Student: What is the target, and where does the nanobody sit on it?

Tutor: It is a bacterial acylphosphatase, and the site is a helical surface with an adjoining loop. All structures and binding effects here come from computer prediction, not laboratory measurement.

Student: The target sequence is: MVMALRTVYLLVTGKVQGVFFRQSTRRTAQALGLCGYVRNLASGQVEALVQGESSAVQVLITYCSTGPERARVDRLDQEELSSENLHQFLTLMGVDSIGEGFSLLPDR

The starting nanobody, numbered sequentially along its chain, is: QVQLQESGGGLVQPGGSLRLSCAASGSLSSAAVVGWYRQVPGKERELVATITHKGTTSFADSARGRFTISRGNAKNTVYLQMNNLKPEDTAVYYCWSLWLYDEVIQTWGQGTQVTVSS

Computed backbone of the complex, before any changes:
């Protein structure tokens, strides 16, 4: 039976760049079968868009609230996205599409 | 590779409490996430609760406010305290862990039955 897809945008604030946050997020997302992307922002934050089965999405969110050993996460902001709003959101973020896997995108 | 063994399942009346234990064959302190899933026959496995290596917890909506998750004093145990149990909580409960080594590894226990009589 196909479970409903969940799409969440995450914005991570703290000591989160240069500490393997993006790479560990991508590895975790891949292991959970999730689609989306993660990238560094010029602000010093890390952003991610995560799509997939609801329980798997929740595990990734939980991981991102802490991050890898050297990270210090001060705040994790979340926004649920509907399928109707997803394309417009991706356009605003300069992303063409999510594709089939979980990508590490160039910094923005 | 750690192995996980659950215990503490059983029969309980509605409104009752039960504490599940997960014992690992080695330390869980370096696991990225440890947690509990449950599965009702004929349905997909549902995430119930998680705890990260830094102690951050998360819960499914169905469990929030009724369940707590904690690490034991020994670094190889995790507990799920379930309070105010409802018939809908009847399921096989699985301990689960996620590891971020050179490869990402998921480890599952064998499951323990929890039955809440109606």
């Amino acid at each position: 039976m196909v479970m409903a897809l969940r799409t969440v945008y995450l914005l991570v604030t703290g000591k989160v760049q240069g500490v393997f946050f993006r790479q560990s997020t991508r590895r975790t997302a891949q292991a959970l079968g999730l689609c989306g992307y993660v990238r560094n922002l010029a602000s010093g934050q890390v952003e991610a868009l995560v799509q997939g089965e609801s329980s798997a999405v929740q595990v990734l969110i939980t991981y991102c609230s802490t991050g890898p050993e050297r990270a210090r996460v001060d705040r994790l902001d979340q926004e649920e996205l509907s399928s109707e709003n997803l394309h417009q959101f991706l356009t605003l973020m300069g992303v063409d599409s999510i594709g089939e896997g979980f990508s590490l995108l160039p910094d923005r | 590779q750690v192995q996980l063994q659950e215990s503490g399942g059983g029969l309980v009346q509605p409104g009752g409490s039960l504490r599940l234990s997960c014992a690992a064959s080695g330390s869980l302190s370096s696991a990225a996430v440890v947690g509990w899933y449950r599965q009702v026959p004929g349905k997909e496995r549902e995430l119930v609760a998680t705890i990260t290596h830094k102690g951050t917890t998360s819960f499914a909506d169905s469990a929030r406010g009724r369940f707590t998750i904690s690490r034991g004093n020994a670094k190889n145990t995790v507990y799920l305290q379930m309070n105010n149990l409802k018939p809908e909580d009847t399921a096989v409960y699985y301990c689960w862990s996620l590891w971020l080594y050179d490869e990402v590894i998921q480890t599952w226990g064998q499951g323990t039955q929890v039955t809440v009589s109606s």

Round one changes lysine 54 to arginine and serine 58 to isoleucine in CDR2. Lys54 touches target Thr66, Glu69, Pro68 and Ala71, while Ser58 hydrogen-bonds to target Gln58 and Thr62. Is this a gain-of-binding variant?

Tutor: No, predicted binding falls sharply, and no reliable pose emerges. Isoleucine cannot make serine's side-chain hydrogen bonds, but either substitution could be responsible.

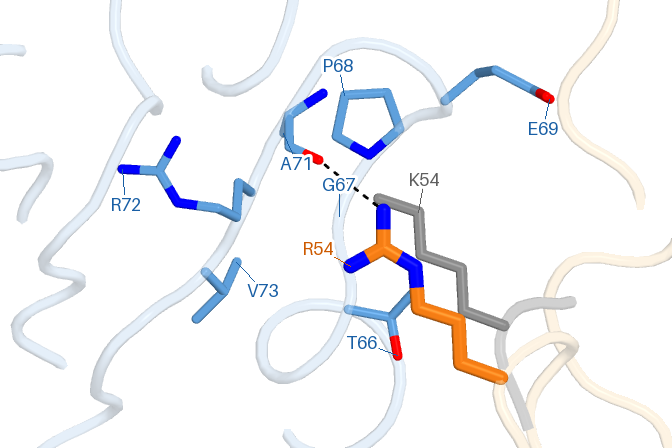
Lysine 54 to arginine near target Thr66 to Glu69 and Ala71, with the old side chain gray, the new one orange and target residues blue. Throughout, dashed lines are the polar contacts of just the one model drawn; the text goes by what most predictions agree on, which may be fewer bonds.

Student: Next come threonine 52 to alanine and histidine 53 to arginine. Thr52 rests on target Thr62 and hydrogen-bonds to Thr66, while His53 only grazes the Thr66 to Glu69 stretch. Is affinity lost or gained?

Tutor: Predicted affinity rises greatly, making this the parent sequence. Ala52 keeps the Thr62 contact. Arg53 lies against target Thr66 and Glu69 and hydrogen-bonds to the Gly67 and Pro68 backbone, while binder Thr50 gains a bond to Thr62. Arginine's reach and charge plausibly suit this loop, though both substitutions may contribute.

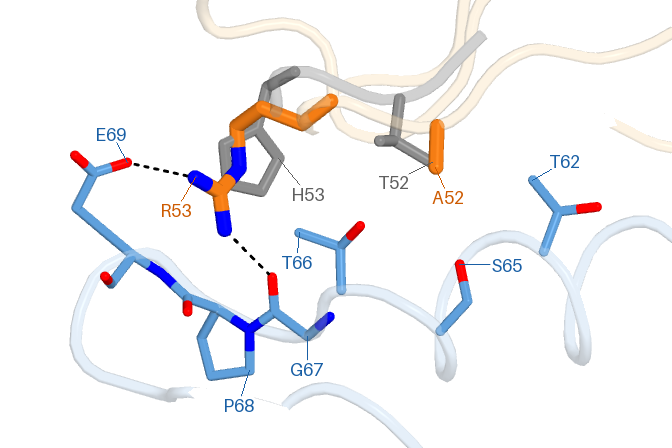
Threonine 52 to alanine and histidine 53 to arginine beside target Thr62, Thr66 and Glu69.

Student: With those contacts in place, which way do alanine 52 to asparagine and arginine 53 to serine shift affinity?

Tutor: Steeply downward, by prediction. Asn52 hydrogen-bonds to target Thr66 and the Thr62 backbone, but Ser53 hardly reaches Thr66. Crowding at 52, lost loop contacts or both may be the cause.

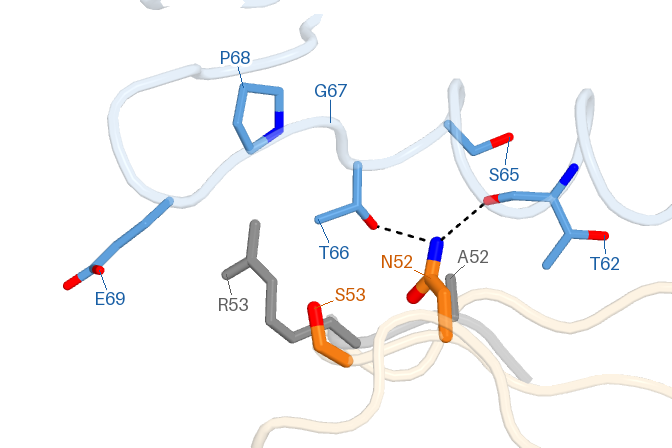
Alanine 52 to asparagine and arginine 53 to serine near target Thr62, Thr66 and Glu69.

Student: What is your verdict on arginine 53 to tyrosine alone, replacing the side chain that lies along the target loop?

Tutor: A major predicted hindrance. Tyr53 still meets target Thr66 and bonds to the Gly67 and Glu69 backbone, but binder Leu98 loses target Thr28. A bulky, rigid ring may disturb how the nanobody sits.

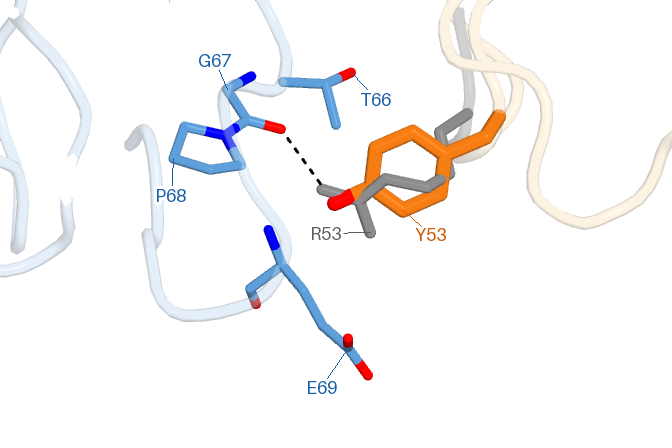
Arginine 53 to tyrosine beside target Thr66, Gly67, Pro68 and Glu69.

Student: Binder Ala52 leans on target Thr62. Does alanine 52 to glycine gain binding?

Tutor: No, predicted binding is about unchanged, so Ala52 stays. Gly52 scarcely touches Thr62, but binder Val33 picks up target Val59 and nearby hydrogen bonds rearrange, perhaps compensating for the missing methyl.

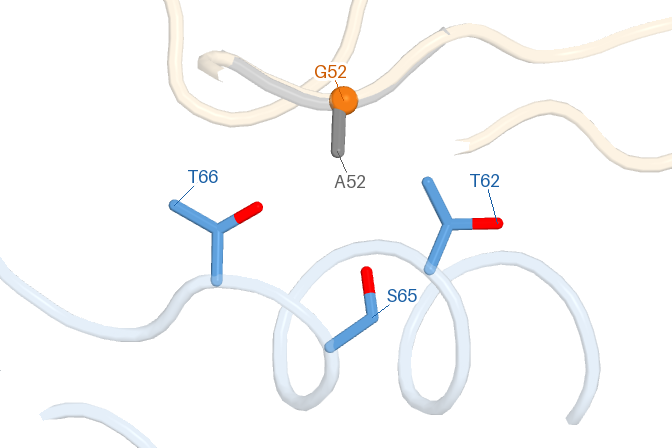
Alanine 52 to glycine near target Thr62, Ser65 and Thr66.

Student: Now take alanine 52 to serine with phenylalanine 59 to glycine. Ala52 touches target Thr62, and Phe59 has no consistent partner. Does affinity fall or rise?

Tutor: It is predicted to rise, and both substitutions enter the parent sequence. Ser52 keeps Thr62 and hydrogen-bonds to target Thr66, so a small hydroxyl seems to fit. Gly59 makes no steady contact, though an indirect contribution remains possible.

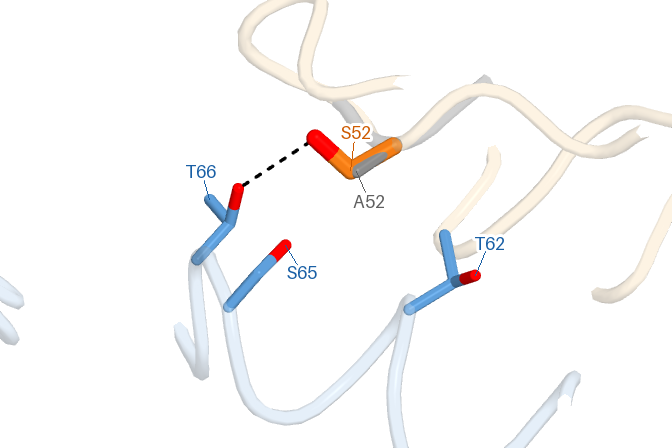
Alanine 52 to serine near target Thr62, Ser65 and Thr66.

Student: Which direction follows arginine 53 to asparagine with glutamine 106 to leucine? Arg53 bonds to the target loop, and Gln106 in CDR3 brushes target Ala31 and Leu32.

Tutor: Predicted affinity drops heavily, with no trustworthy pose. That leaves no contacts to interpret and no way to divide the blame.

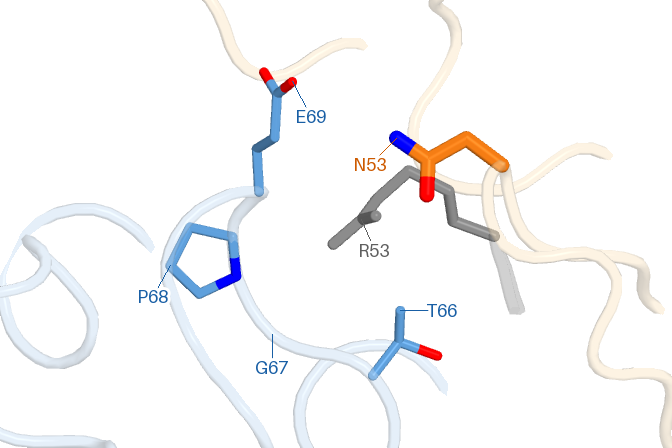
Arginine 53 to asparagine beside target Thr66, Gly67, Pro68 and Glu69.

Student: Leu100 in CDR3 sits against target Tyr63. Is leucine 100 to phenylalanine a help or a hindrance?

Tutor: A hindrance, in the prediction. Phe100 keeps Tyr63 and adds target Ser24, so the contacts alone do not explain it. The flat ring may fit less comfortably than leucine.

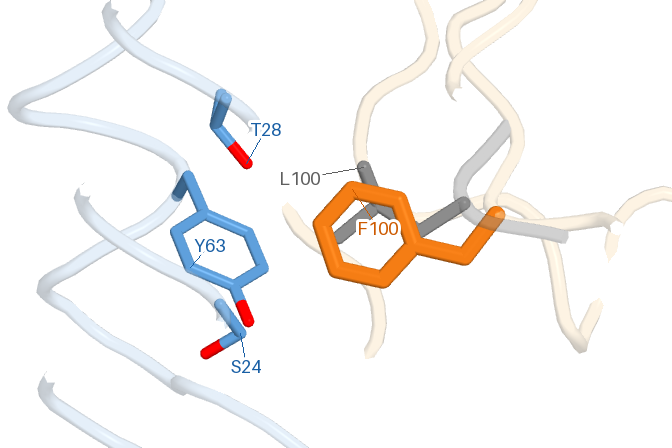
Leucine 100 to phenylalanine among target Ser24, Thr28 and Tyr63.

Student: Thr56 in CDR2 rests on target Ser65. Is threonine 56 to valine a gain-of-binding substitution?

Tutor: Yes, it gains predicted binding and joins the parent sequence. Val56 also rests on Ser65. It has threonine's shape with a methyl replacing the hydroxyl, so it probably costs less to shield from water.

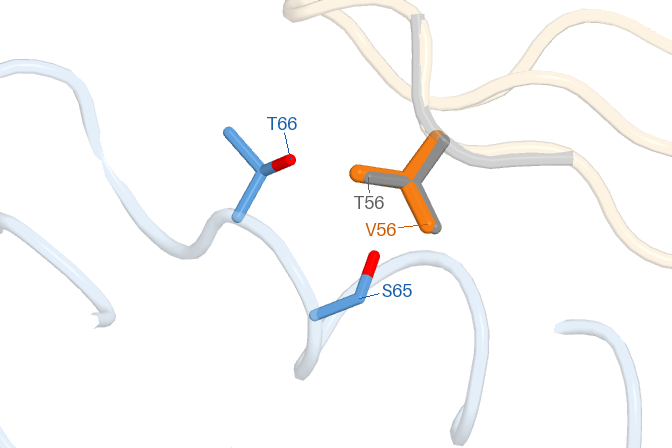
Threonine 56 to valine beside target Ser65 and Thr66.

Student: Consider valine 33 to proline with arginine 53 to tyrosine. Val33 in CDR1 contacts target Val59, Thr62 and Tyr63, and Arg53 holds the loop. Is that a loss or a gain?

Tutor: A large predicted loss, without a dependable pose. Tyr53 already fares badly alone. Proline may also distort the backbone, but its own effect is unknown.

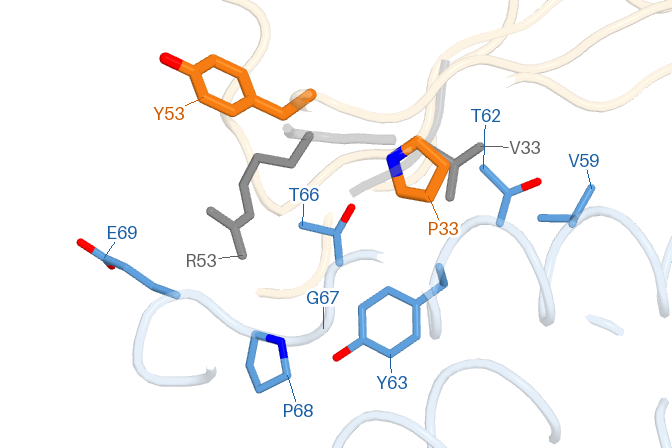
Valine 33 to proline and arginine 53 to tyrosine near target Val59, Thr62, Tyr63 and Thr66 to Glu69.

Student: Where does arginine 53 to serine alone move affinity, given arginine's contacts with target Thr66 through Glu69?

Tutor: In neither direction, by prediction, and Arg53 stays. Ser53 only skims Thr66, but binder Lys54 gains a hydrogen bond to the target Ala71 backbone, possibly making up the difference. Arginine is therefore replaceable in this parent.

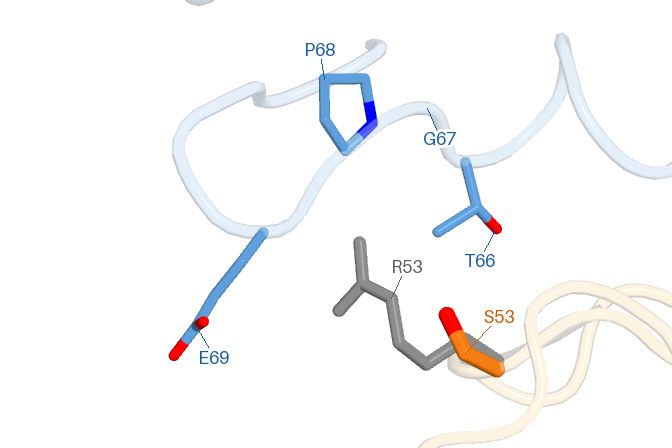
Arginine 53 to serine beside target Thr66, Gly67, Pro68 and Glu69.

Student: What is the verdict on leucine 98 to glutamine with leucine 100 to threonine? Leu98 covers target Thr28 and Leu32, and Leu100 meets Tyr63.

Tutor: A severe predicted hindrance. Gln98 has little contact with either partner, and Thr100 leaves Tyr63 to touch target Ser24 and hydrogen-bond to Thr28. One polar bond apparently cannot replace the hydrophobic contacts of the pair.

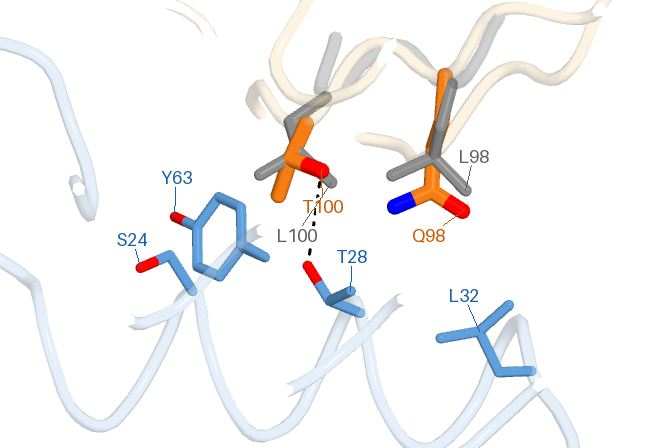
Leucine 98 to glutamine and leucine 100 to threonine among target Ser24, Thr28, Leu32 and Tyr63.

Student: Does isoleucine 51 to valine with valine 56 to serine gain binding? Ile51 grazes target Thr62, and Val56 lies on Ser65.

Tutor: No, it loses predicted binding. Val51 remains peripheral, and Ser56 only brushes Thr62 and Ser65. The lost packing at 56 is a plausible cause, although Val51 may contribute.

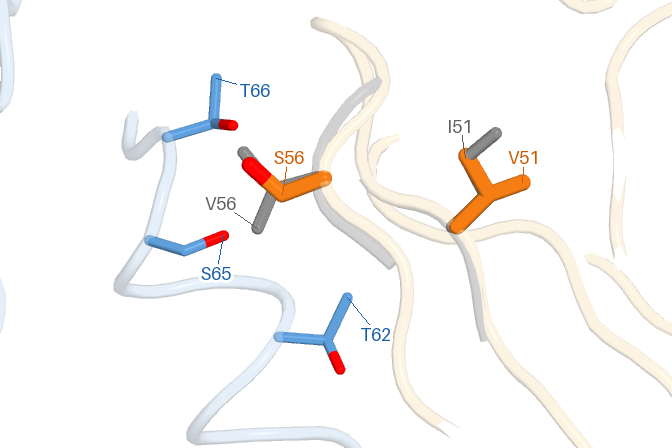
Isoleucine 51 to valine and valine 56 to serine near target Thr62, Ser65 and Thr66.

Student: Ser52 bonds to target Thr66, and Arg53 to the loop backbone. Do serine 52 to arginine and arginine 53 to threonine lose or gain affinity?

Tutor: They lose a great deal of predicted affinity, and the pose becomes uncertain. Arginine may be too large so near the target helix, but Thr53 is not tested separately.

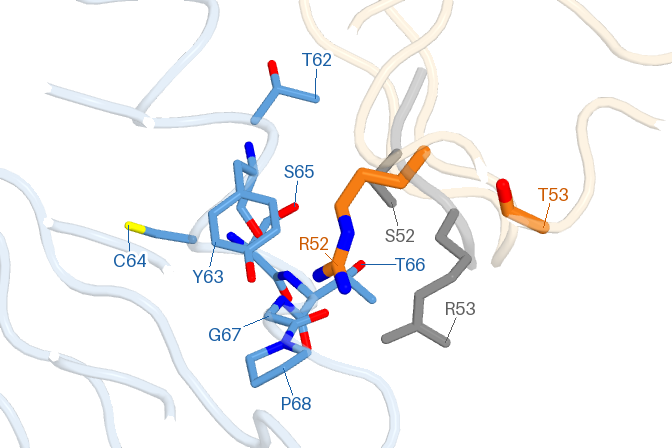
Serine 52 to arginine and arginine 53 to threonine, overlaid on the parent's pose near target Thr62 to Pro68.

Student: Starting from those same contacts, which direction do you expect for serine 52 to threonine with arginine 53 to serine?

Tutor: Far downward in predicted affinity. Thr52 bonds to target Thr66 and presses on Thr62, while Ser53 hardly touches Thr66. Binder Val33 and Thr50 lose their packing against Thr62, and Val56 loses Ser65. Since Ser53 alone is neutral, threonine's extra methyl probably displaces its neighbors, at least in this pairing.

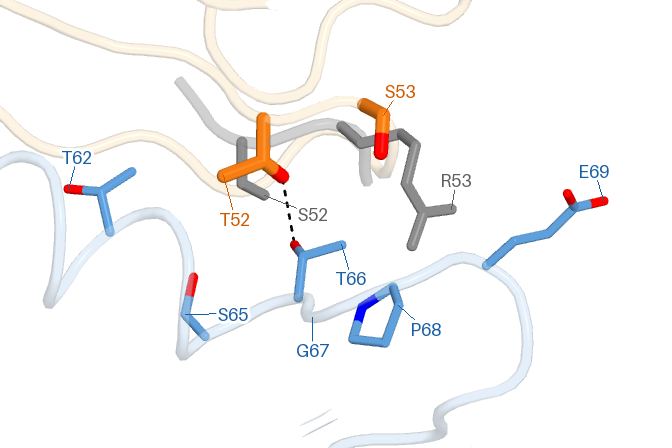
Serine 52 to threonine and arginine 53 to serine near target Thr62, Ser65, Thr66 and Glu69.

Student: Do valine 56 to threonine and aspartate 102 to serine help or hinder? Val56 touches target Ser65, and Asp102 in CDR3 bonds through its backbone to target Arg27.

Tutor: They hinder predicted binding. Thr56 still meets Ser65, but Ser102 nearly loses Arg27. Undoing the favorable valine likely costs something, and removing a negative charge near arginine may too.

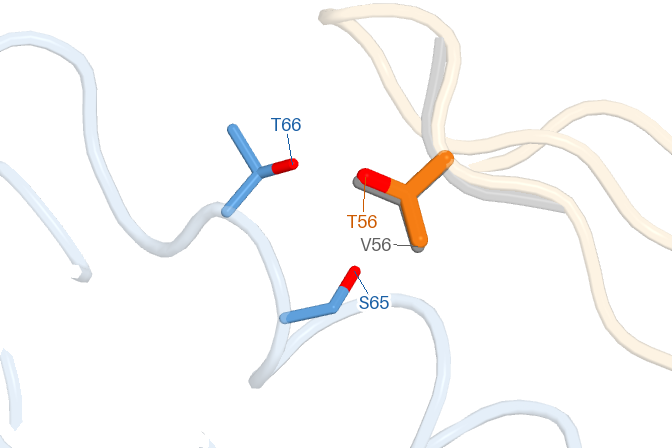
Valine 56 to threonine beside target Ser65 and Thr66.

Student: Which design is best overall?

Tutor: The parent from round nine, carrying Ser52, Arg53, Val56 and Gly59. It is predicted to bind far better than the start, with a confidently modelled interface.

Its sequence is: QVQLQESGGGLVQPGGSLRLSCAASGSLSSAAVVGWYRQVPGKERELVATISRKGVTSGADSARGRFTISRGNAKNTVYLQMNNLKPEDTAVYYCWSLWLYDEVIQTWGQGTQVTVSS

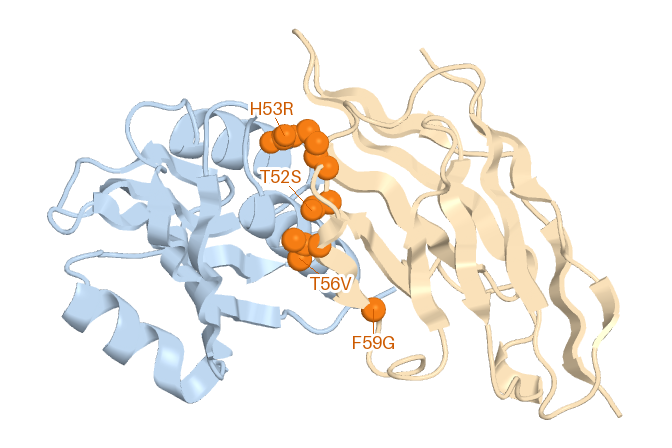
The final complex, with the target pale blue, the binder pale orange and side chains differing from the start as orange spheres.

Student: What does this target want from a binder?

Tutor: The predictions favor hydrophobic cover for its helices: binder Val33, Leu47 and Trp96 around target Val59, Leu98 on Thr28 and Leu32, and Leu100 on Tyr63. Hydrogen bonds join binder Thr50 to target Thr62, Ser58 to Gln58, and the Tyr101 and Asp102 backbone to Arg27.

In CDR2, they favor a small residue at 52, such as serine facing target Thr66, and nonpolar valine at 56 against Ser65. Arginine at 53 suits the target loop, though serine can stand in beside Ser52. They disfavor rings like Tyr53 and Phe100 and, on evidence from paired substitutions, larger residues at 52 and polar replacements for the two CDR3 leucines.